User: The target is PTS glucose transporter subunit IIA from Enterococcus.

Target sequence: MFDLFKKKKTEAFFAPVDGQFVPLAEVSDPVFAQKMMGEGFGIQPTASEIYAPIKGTVTTIFQTKHAIGLKSTLGSEVLIHIGLDTVELAGEPFDVHVKEGQTVDEKTLLVTVDFEKVRSAGKEEVVLTLLTNGGESFDSLEKKKVNHSEQLKSIG

Starting minibinder: RTKGAKKLLSYGEKRLEEGTIDFPEFLKKLKKLVEKYDNKWAKKRFKINDKNIPLIESGRSPEVIFFPLKQIILELIKE

Modelled complex:
Amino acid sequence: MFDLFKKKKTEAFFAPVDGQFVPLAEVSDPVFAQKMMGEGFGIQPTASEIYAPIKGTVTTIFQTKHAIGLKSTLGSEVLIHIGLDTVELAGEPFDVHVKEGQTVDEKTLLVTVDFEKVRSAGKEEVVLTLLTNGGESFDSLEKKKVNHSEQLKSIG
Amino acid sequence: RTKGAKKLLSYGEKRLEEGTIDFPEFLKKLKKLVEKYDNKWAKKRFKINDKNIPLIESGRSPEVIFFPLKQIILELIKE
Repeated sequence: MFDLFKKKKTEAFFAPVDGQFVPLAEVSDPVFAQKMMGEGFGIQPTASEIYAPIKGTVTTIFQTKHAIGLKSTLGSEVLIHIGLDTVELAGEPFDVHVKEGQTVDEKTLLVTVDFEKVRSAGKEEVVLTLLTNGGESFDSLEKKKVNHSEQLKSIG
Repeated sequence: RTKGAKKLLSYGEKRLEEGTIDFPEFLKKLKKLVEKYDNKWAKKRFKINDKNIPLIESGRSPEVIFFPLKQIILELIKE
């Protein structure tokens, strides 16, 4: 029996951006707070550079670039959603640095965001990381400042 | 069987791109599809979205609302 590759089913999730951790349930948009998009967390950003929150592959770059889909090495489907209602900005604040199919990890810059444009348009800036095909709640994690690429939680 | 799931996905993506997607109608189509496949994960995710999407005010980001529905359809296509 070839069984040498059975491993723990855990994977680490990392802060995608410098900022303040926000439990998903406390985000002002009920689409996210009510877990319609799955479990996850927010970061209220203090910097412009957004990194991958998991090791995996880029699966989708939305046409308006306000969101990026990833698939982790263990098969979790993850959506990075930048701000609230930012689809209306037609991609203007977002400078994407990756391509669909690209392998990424927590040190990979995904997108640089002009958050001044986001604020000027009256949009909230919170950066959401969402586990769209399952996962565990992050809502019990401590509300504190975090740095990008900092491990927040292992799921499994 | 996967032809129906692929057709619904293409339909939804086209309506989303055009800005004409009607989520109550899309949910009715997706419900019929989910019922055919007997997939527990898809049924659970559909139920959450079916409950909550009609309660969302108009003008919300339709791409955000569509994405979890897309994931349900993609799960059914894998079967």

Expert: All structures and binding outcomes here are predictions, with no affinity measurements behind them.

User: What does Glu63→Leu/Phe67→Ala do to the binder?

Expert: It lowers predicted affinity, so the starting design remains the incumbent. Both positions are in helix 4, which loses an acid and an aromatic ring. Neither design settles into a reliable placement on the target, so no particular contact can be blamed.

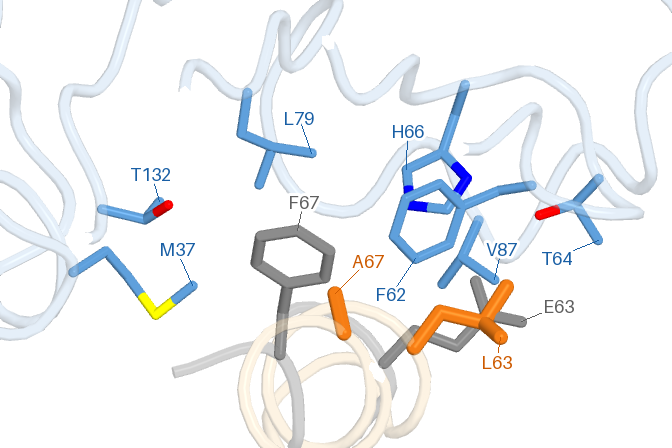
Glu63→Leu/Phe67→Ala near target Met37, Phe62 and Leu79, with old side chains gray, new ones orange and target residues blue. The close-ups each come from a single predicted structure, whose polar contacts are dashed; the text counts only contacts that most of the models share.

User: How about Arg45→Leu/Phe67→Tyr?

Expert: This variant ranks worse. Helix 3 trades a positive charge for a hydrophobic group, while position 67 keeps its ring and gains a hydroxyl. The pose stays uncertain, and either mutation could be responsible.

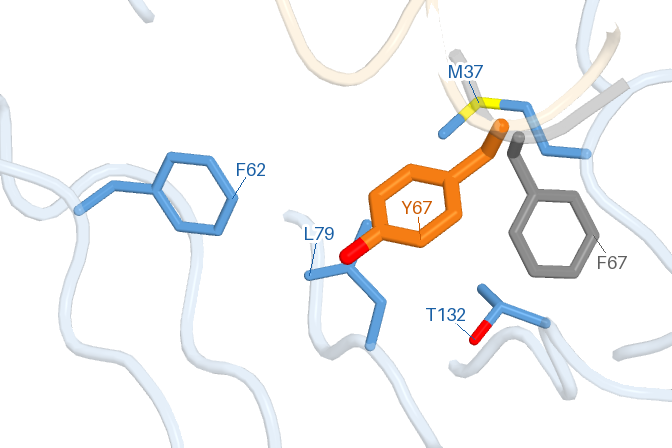
Phe67→Tyr near target Met37, Phe62 and Leu79, with the old binder overlaid on the new pose.

User: And Ile48→Met/Asn52→Gln?

Expert: Predicted affinity is about the same, and the incumbent stays. These helix 3 mutations lengthen both side chains while keeping one hydrophobic and the other an amide. They do not resolve how the binder docks.

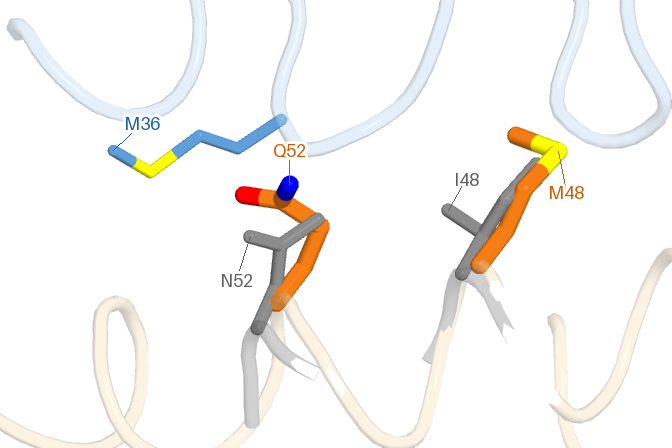
Ile48→Met/Asn52→Gln near target Met36, with the old binder superimposed on the new pose.

User: What happens with Gly59→Arg?

Expert: It is expected to hurt. The loop between helices 3 and 4 exchanges a flexible glycine for a long, positive side chain. With no dependable pose before or after, contacts cannot explain the drop.

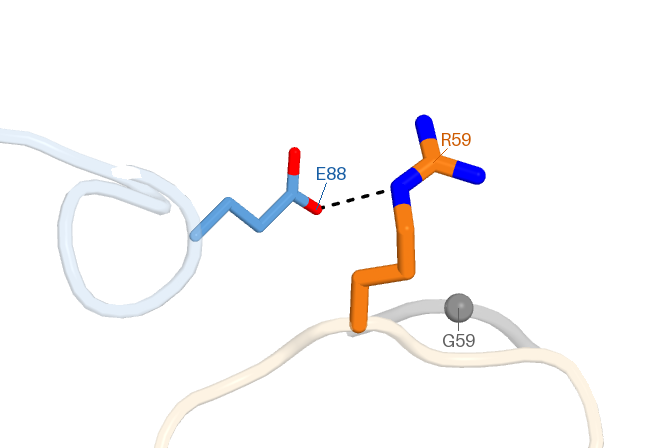
Gly59→Arg with target Glu88.

User: How does Arg45→Leu/Asn52→Thr compare?

Expert: It is a poorer predicted binder. Helix 3 loses a charge and gains a beta-branched threonine, which generally suits helices poorly. Docking remains unclear. Both variants with Leu45 fall behind, though neither isolates it.

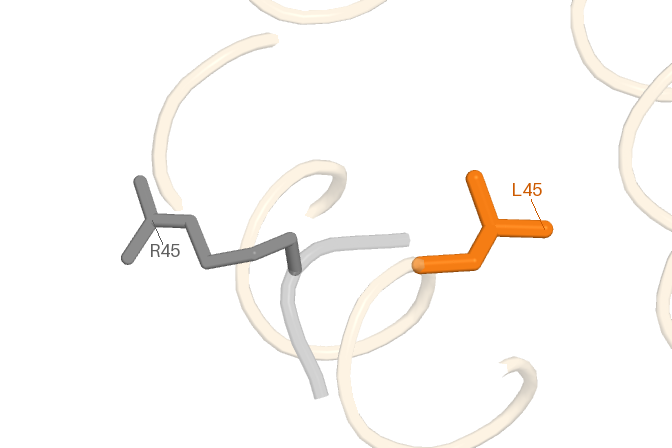
Arg45→Leu, with the old binder overlaid on the new pose and no target residue close enough to draw.

User: What about Val64→Ala?

Expert: Predicted affinity is lower. This lone mutation trims hydrophobic bulk from helix 4. Alanine suits helices well, so the missing bulk is a plausible cause, but the pose is too uncertain to show what it would touch.

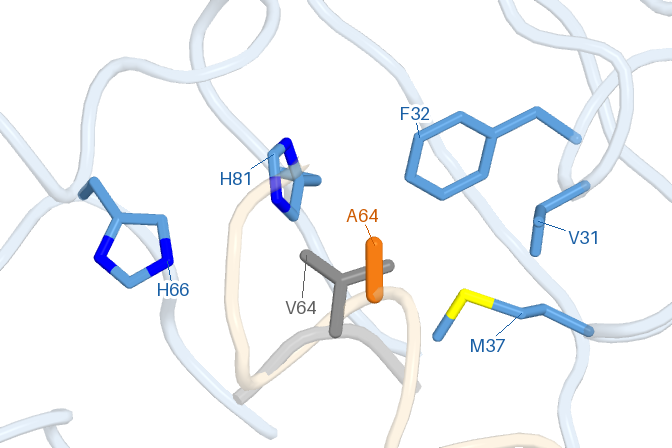
Val64→Ala near target Val31, Phe32, Met37 and His81.

User: And Ser61→Lys/Lys78→Trp?

Expert: The pair ranks worse. It puts a long, positive side chain in the loop before helix 4 and a bulky ring in the tail after it. No trustworthy interface emerges to separate their effects.

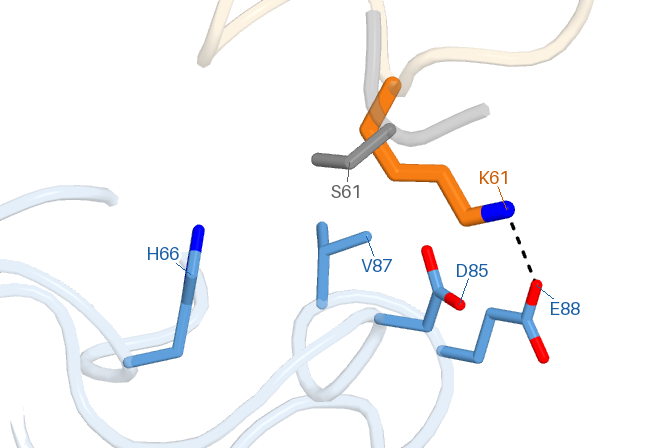
Ser61→Lys near target His66, Asp85, Val87 and Glu88.

User: What comes of Glu17→Arg/Arg60→Gln?

Expert: The ranking hardly moves, so neither mutation is kept. Unlike the incumbent, though, this variant has a readable pose. Binder Gln60, in the loop, rests against target Val31, while Arg17 in helix 1 makes no consistent contact with the target.

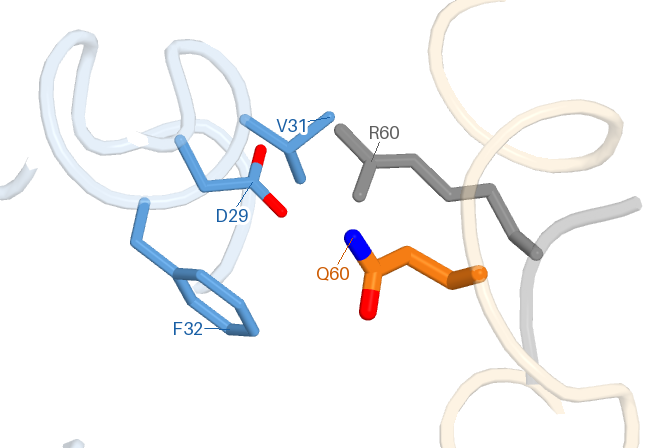
Arg60→Gln near target Asp29, Val31 and Phe32, with the old binder laid over the new pose.

User: How does Trp41→Tyr/Phe67→Ser fare?

Expert: It is expected to be a weaker binder. Helix 3 gets a smaller aromatic residue, and helix 4 swaps a ring for a small polar group. Losing hydrophobic surface may matter, but no reliable pose backs that up.

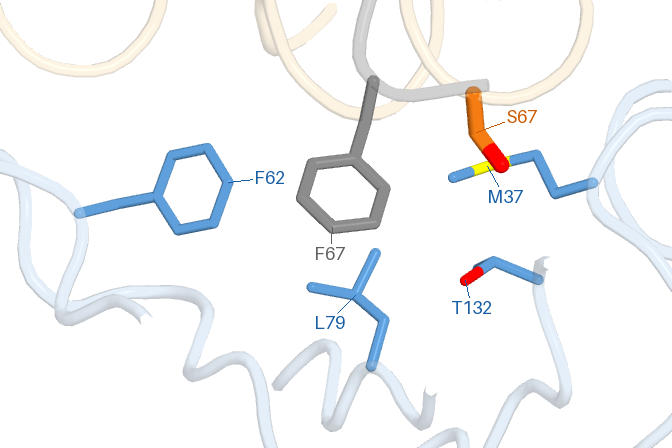
Phe67→Ser near target Met37, Phe62, Leu79 and Thr132.

User: What about Asn52→Gln/Ile56→Glu?

Expert: These helix 3 mutations are expected to hurt. Gln52 also appears in a variant that ties with the incumbent, so suspicion falls on replacing hydrophobic Ile56 with an acid. That is an inference, as the binder's placement is unresolved.

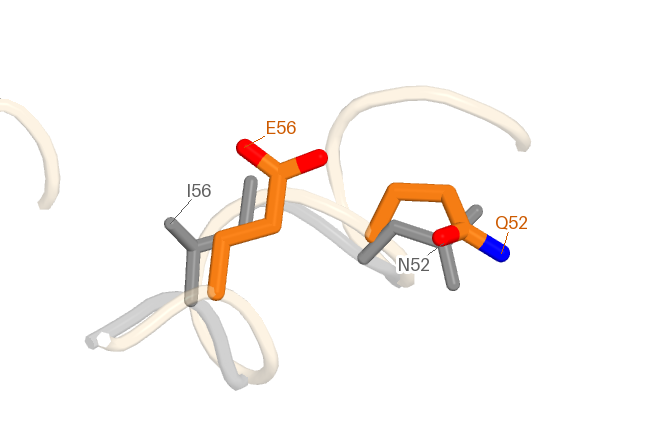
Asn52→Gln/Ile56→Glu, with the old binder overlaid on the new pose and no target residue within drawing range.

User: And Trp41→Asn/Val64→Gln?

Expert: Predicted affinity falls. Hydrophobic residues in helices 3 and 4 both become polar amides, and docking is still ambiguous. Together with the alanine result, this is consistent with position 64 preferring valine's nonpolar bulk.

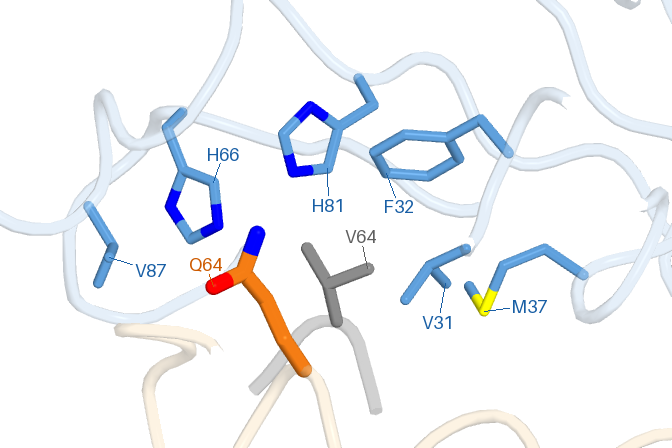
Val64→Gln near target Val31, Phe32, His66 and His81.

User: What does Ile48→Leu/Phe67→His do?

Expert: It makes a poorer predicted binder. The helix 3 mutation only rearranges a hydrophobic side chain, whereas histidine gives helix 4 a smaller, more polar ring. The latter seems the likelier cause, though there are no dependable contacts to check.

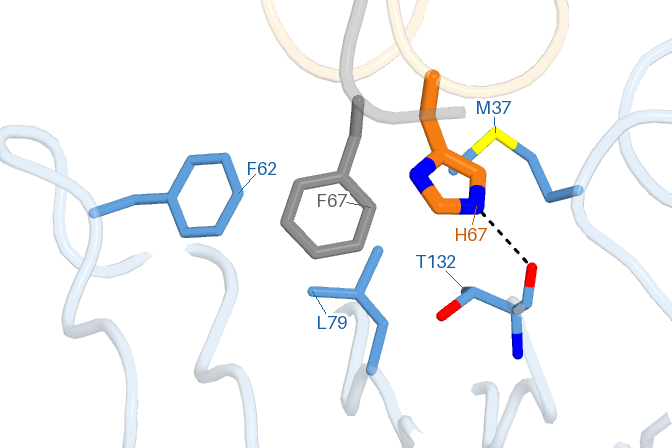
Phe67→His near target Met37, Phe62, Leu79 and Thr132.

User: How about Glu17→Ile?

Expert: It ranks worse. A helix-friendly acid in helix 1 becomes a branched hydrophobic residue. The pose remains undefined, leaving the result unexplained.

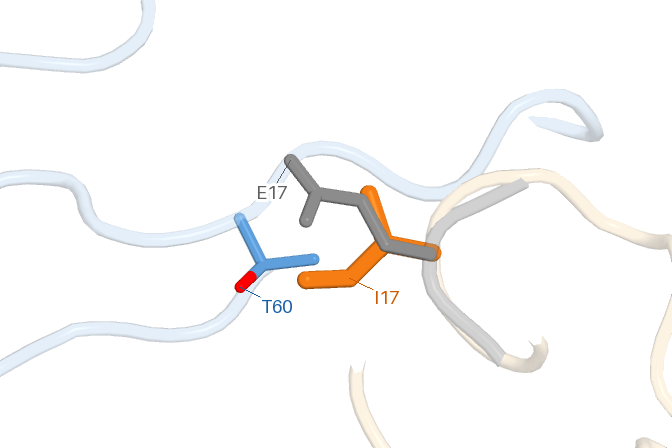
Glu17→Ile near target Thr60, with the old binder superimposed on the new pose.

User: And Ile53→Val/Glu63→Asp?

Expert: Predicted affinity is essentially unchanged. These mutations, in helices 3 and 4, each remove one carbon while preserving the residue's character. The pair seems tolerated, but it does not settle the docking and is not carried forward.

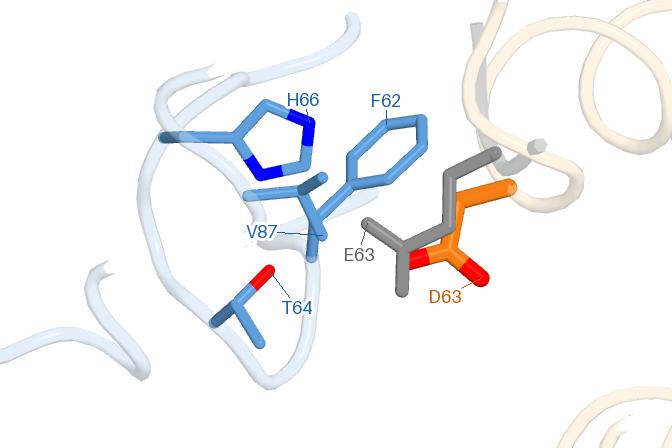
Glu63→Asp near target Phe62, Thr64, His66 and Val87.

User: What happens with Phe67→Leu/Lys78→Arg?

Expert: The variant is expected to bind more weakly, again without a clear pose, and the starting design is still the incumbent. The tail keeps its charge, while position 67 stays hydrophobic but loses its ring. Every Phe67 replacement so far ranks worse, which suggests phenylalanine matters, although each comes with a second mutation.

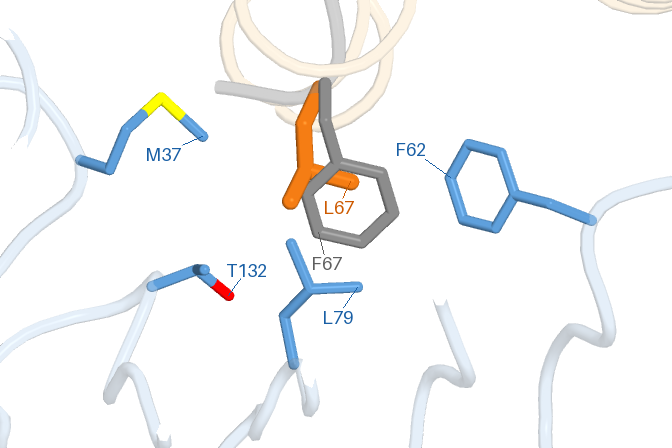
Phe67→Leu near target Met37, Phe62, Leu79 and Thr132.

User: What about Trp41→Phe/Pro68→Val?

Expert: Predicted affinity is far higher, and this becomes the incumbent. The binder now has a defined pose. Its Phe41, in helix 3, lies against target Asn133 and Gly134, and its Val68, in helix 4, packs against target Met37 and Thr132.

Proline lacks the backbone NH needed for helical hydrogen bonding, so valine may regularize helix 4 while offering the methionine a nonpolar partner. Phenylalanine may also fit against the target loop more easily than tryptophan. Since they arrive together, neither gets sole credit.

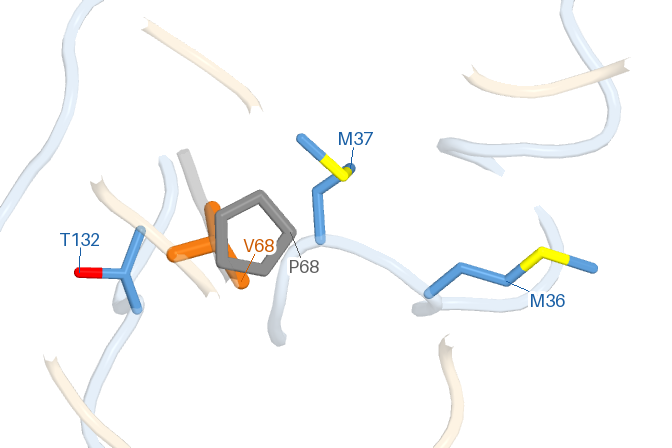
Trp41→Phe/Pro68→Val, shown at position 68 with target Met36, Met37 and Thr132.

User: On that incumbent, what does Gly59→Arg/Arg60→Ile do?

Expert: It is expected to be a stronger binder and takes over as incumbent. Beforehand, binder Gly59 only grazes target Asp85 and Val87, while Arg60 forms a salt bridge with target Asp29 and leans on Val31. Now Arg59 pairs with both Asp29 and Asp85 and packs against Val31, and Ile60 covers target Val31 and Phe32. Elsewhere, binder Arg45 gains packing and a backbone hydrogen bond at target Asn133.

Shifting the arginine appears to match charge to the acids and hydrophobic bulk to the patch beside them. Gly59→Arg alone ranks worse on the starting design, so any benefit probably depends on Ile60, the defined pose, or both.

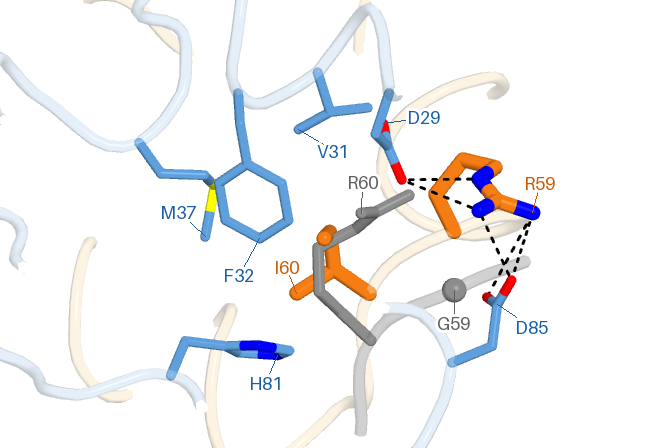
Gly59→Arg/Arg60→Ile near target Asp29, Val31, Phe32 and Asp85.

User: And Ile77→Phe?

Expert: It ranks better and is carried forward. Yet this position, at the end of helix 4, has no persistent target contact with either side chain. The differences lie elsewhere: binder Lys47 gains packing against target Met37 and Gly38 and a hydrogen bond to the Thr132 backbone, while binder Arg45 loses its hold on target Asn133. The larger ring might shift how the helices sit, but the contacts do not establish a cause.

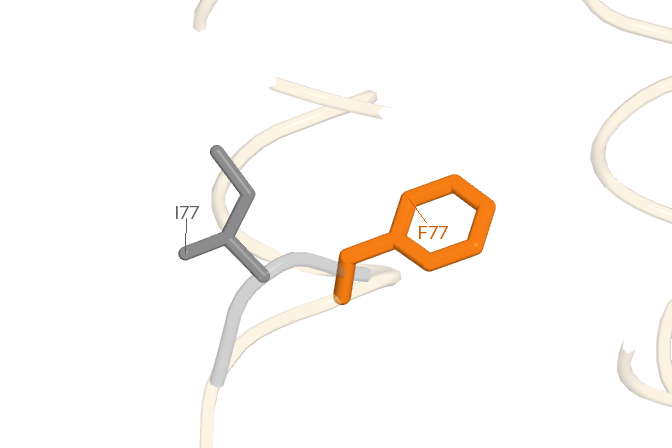
Ile77→Phe, with no target residue near enough to draw.

User: How does Arg45→Gln/Ile48→Lys fare?

Expert: It is a better predicted binder and replaces the incumbent. In helix 3, Arg45 has no lasting target contact, whereas Gln45 hydrogen-bonds to the backbone of target Met36. Ile48 only brushes target Met36 and Met37, while Lys48 packs against Met36, probably through its long hydrocarbon stem.

Binder Asn49 also gains a hydrogen bond to the Met36 backbone, Phe41 regains its packing on target Asn133 and Gly134, and Lys47 leaves target Met36, Met37 and Gly38. The amides seem well suited to this loop's exposed backbone, though the two mutations cannot be credited separately.

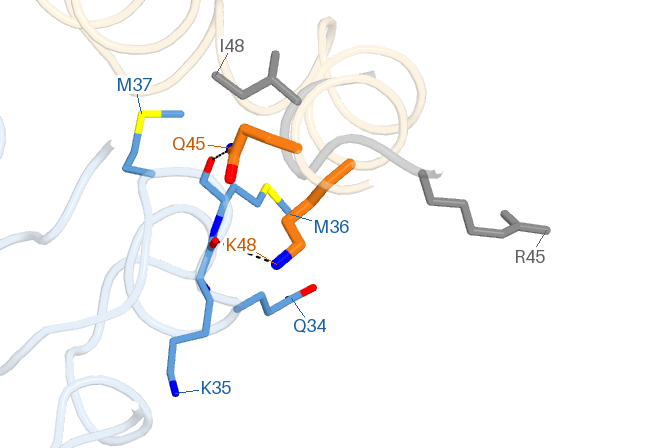
Arg45→Gln/Ile48→Lys near target Gln34, Lys35, Met36 and Met37.

User: Which design is best overall?

Expert: This last one, which ranks far better than the start and has a confidently predicted interface. It carries Trp41→Phe/Arg45→Gln/Ile48→Lys/Gly59→Arg/Arg60→Ile/Pro68→Val/Ile77→Phe.

Its sequence is: RTKGAKKLLSYGEKRLEEGTIDFPEFLKKLKKLVEKYDNKFAKKQFKKNDKNIPLIESRISPEVIFFVLKQIILELFKE

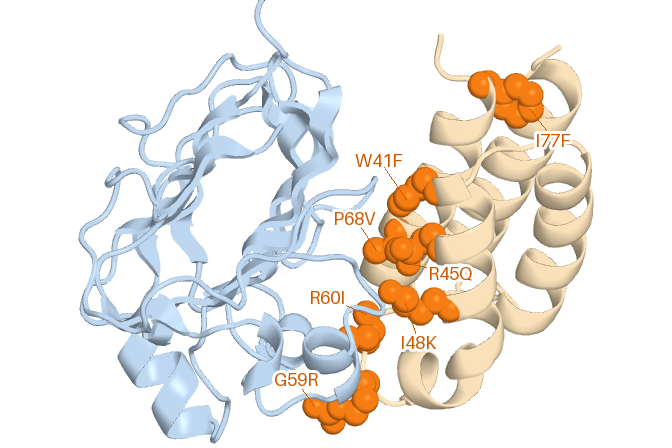
The whole final complex, with the target pale blue, the binder pale orange and side chains that differ from the start as orange spheres.

User: What does this target want from a binder?

Expert: The predictions favor a hydrophobic center with polar partners around it. Binder Phe67 lies against target Phe62, Gly69, Leu79 and Thr132, Val64 against Phe62 and His81, and Val68 against Met37. Binder Leu55, Ile56 and Ile60 together cover target Pro30, Val31, Phe32, Met36 and Met37.

Around these, they favor arginine at binder position 59, alongside Ile60, to reach target Asp29 and Asp85. Amides at 45 and 49 bond to the target's Met36 backbone, while Lys48 and Asn52 pack against that residue. Binder Phe41, Gln71 and Glu75 meet the target loop around Asn133, with Glu75 supplying a hydrogen bond. Binder Phe77 is favored too, for no evident reason at the interface.

The predictions argue against replacing Phe67, shrinking Val64, making 56 or 64 polar, or keeping proline at 68. Most of those warnings come from paired mutations in designs with uncertain poses, so they are tentative, and only Val64→Ala stands on its own.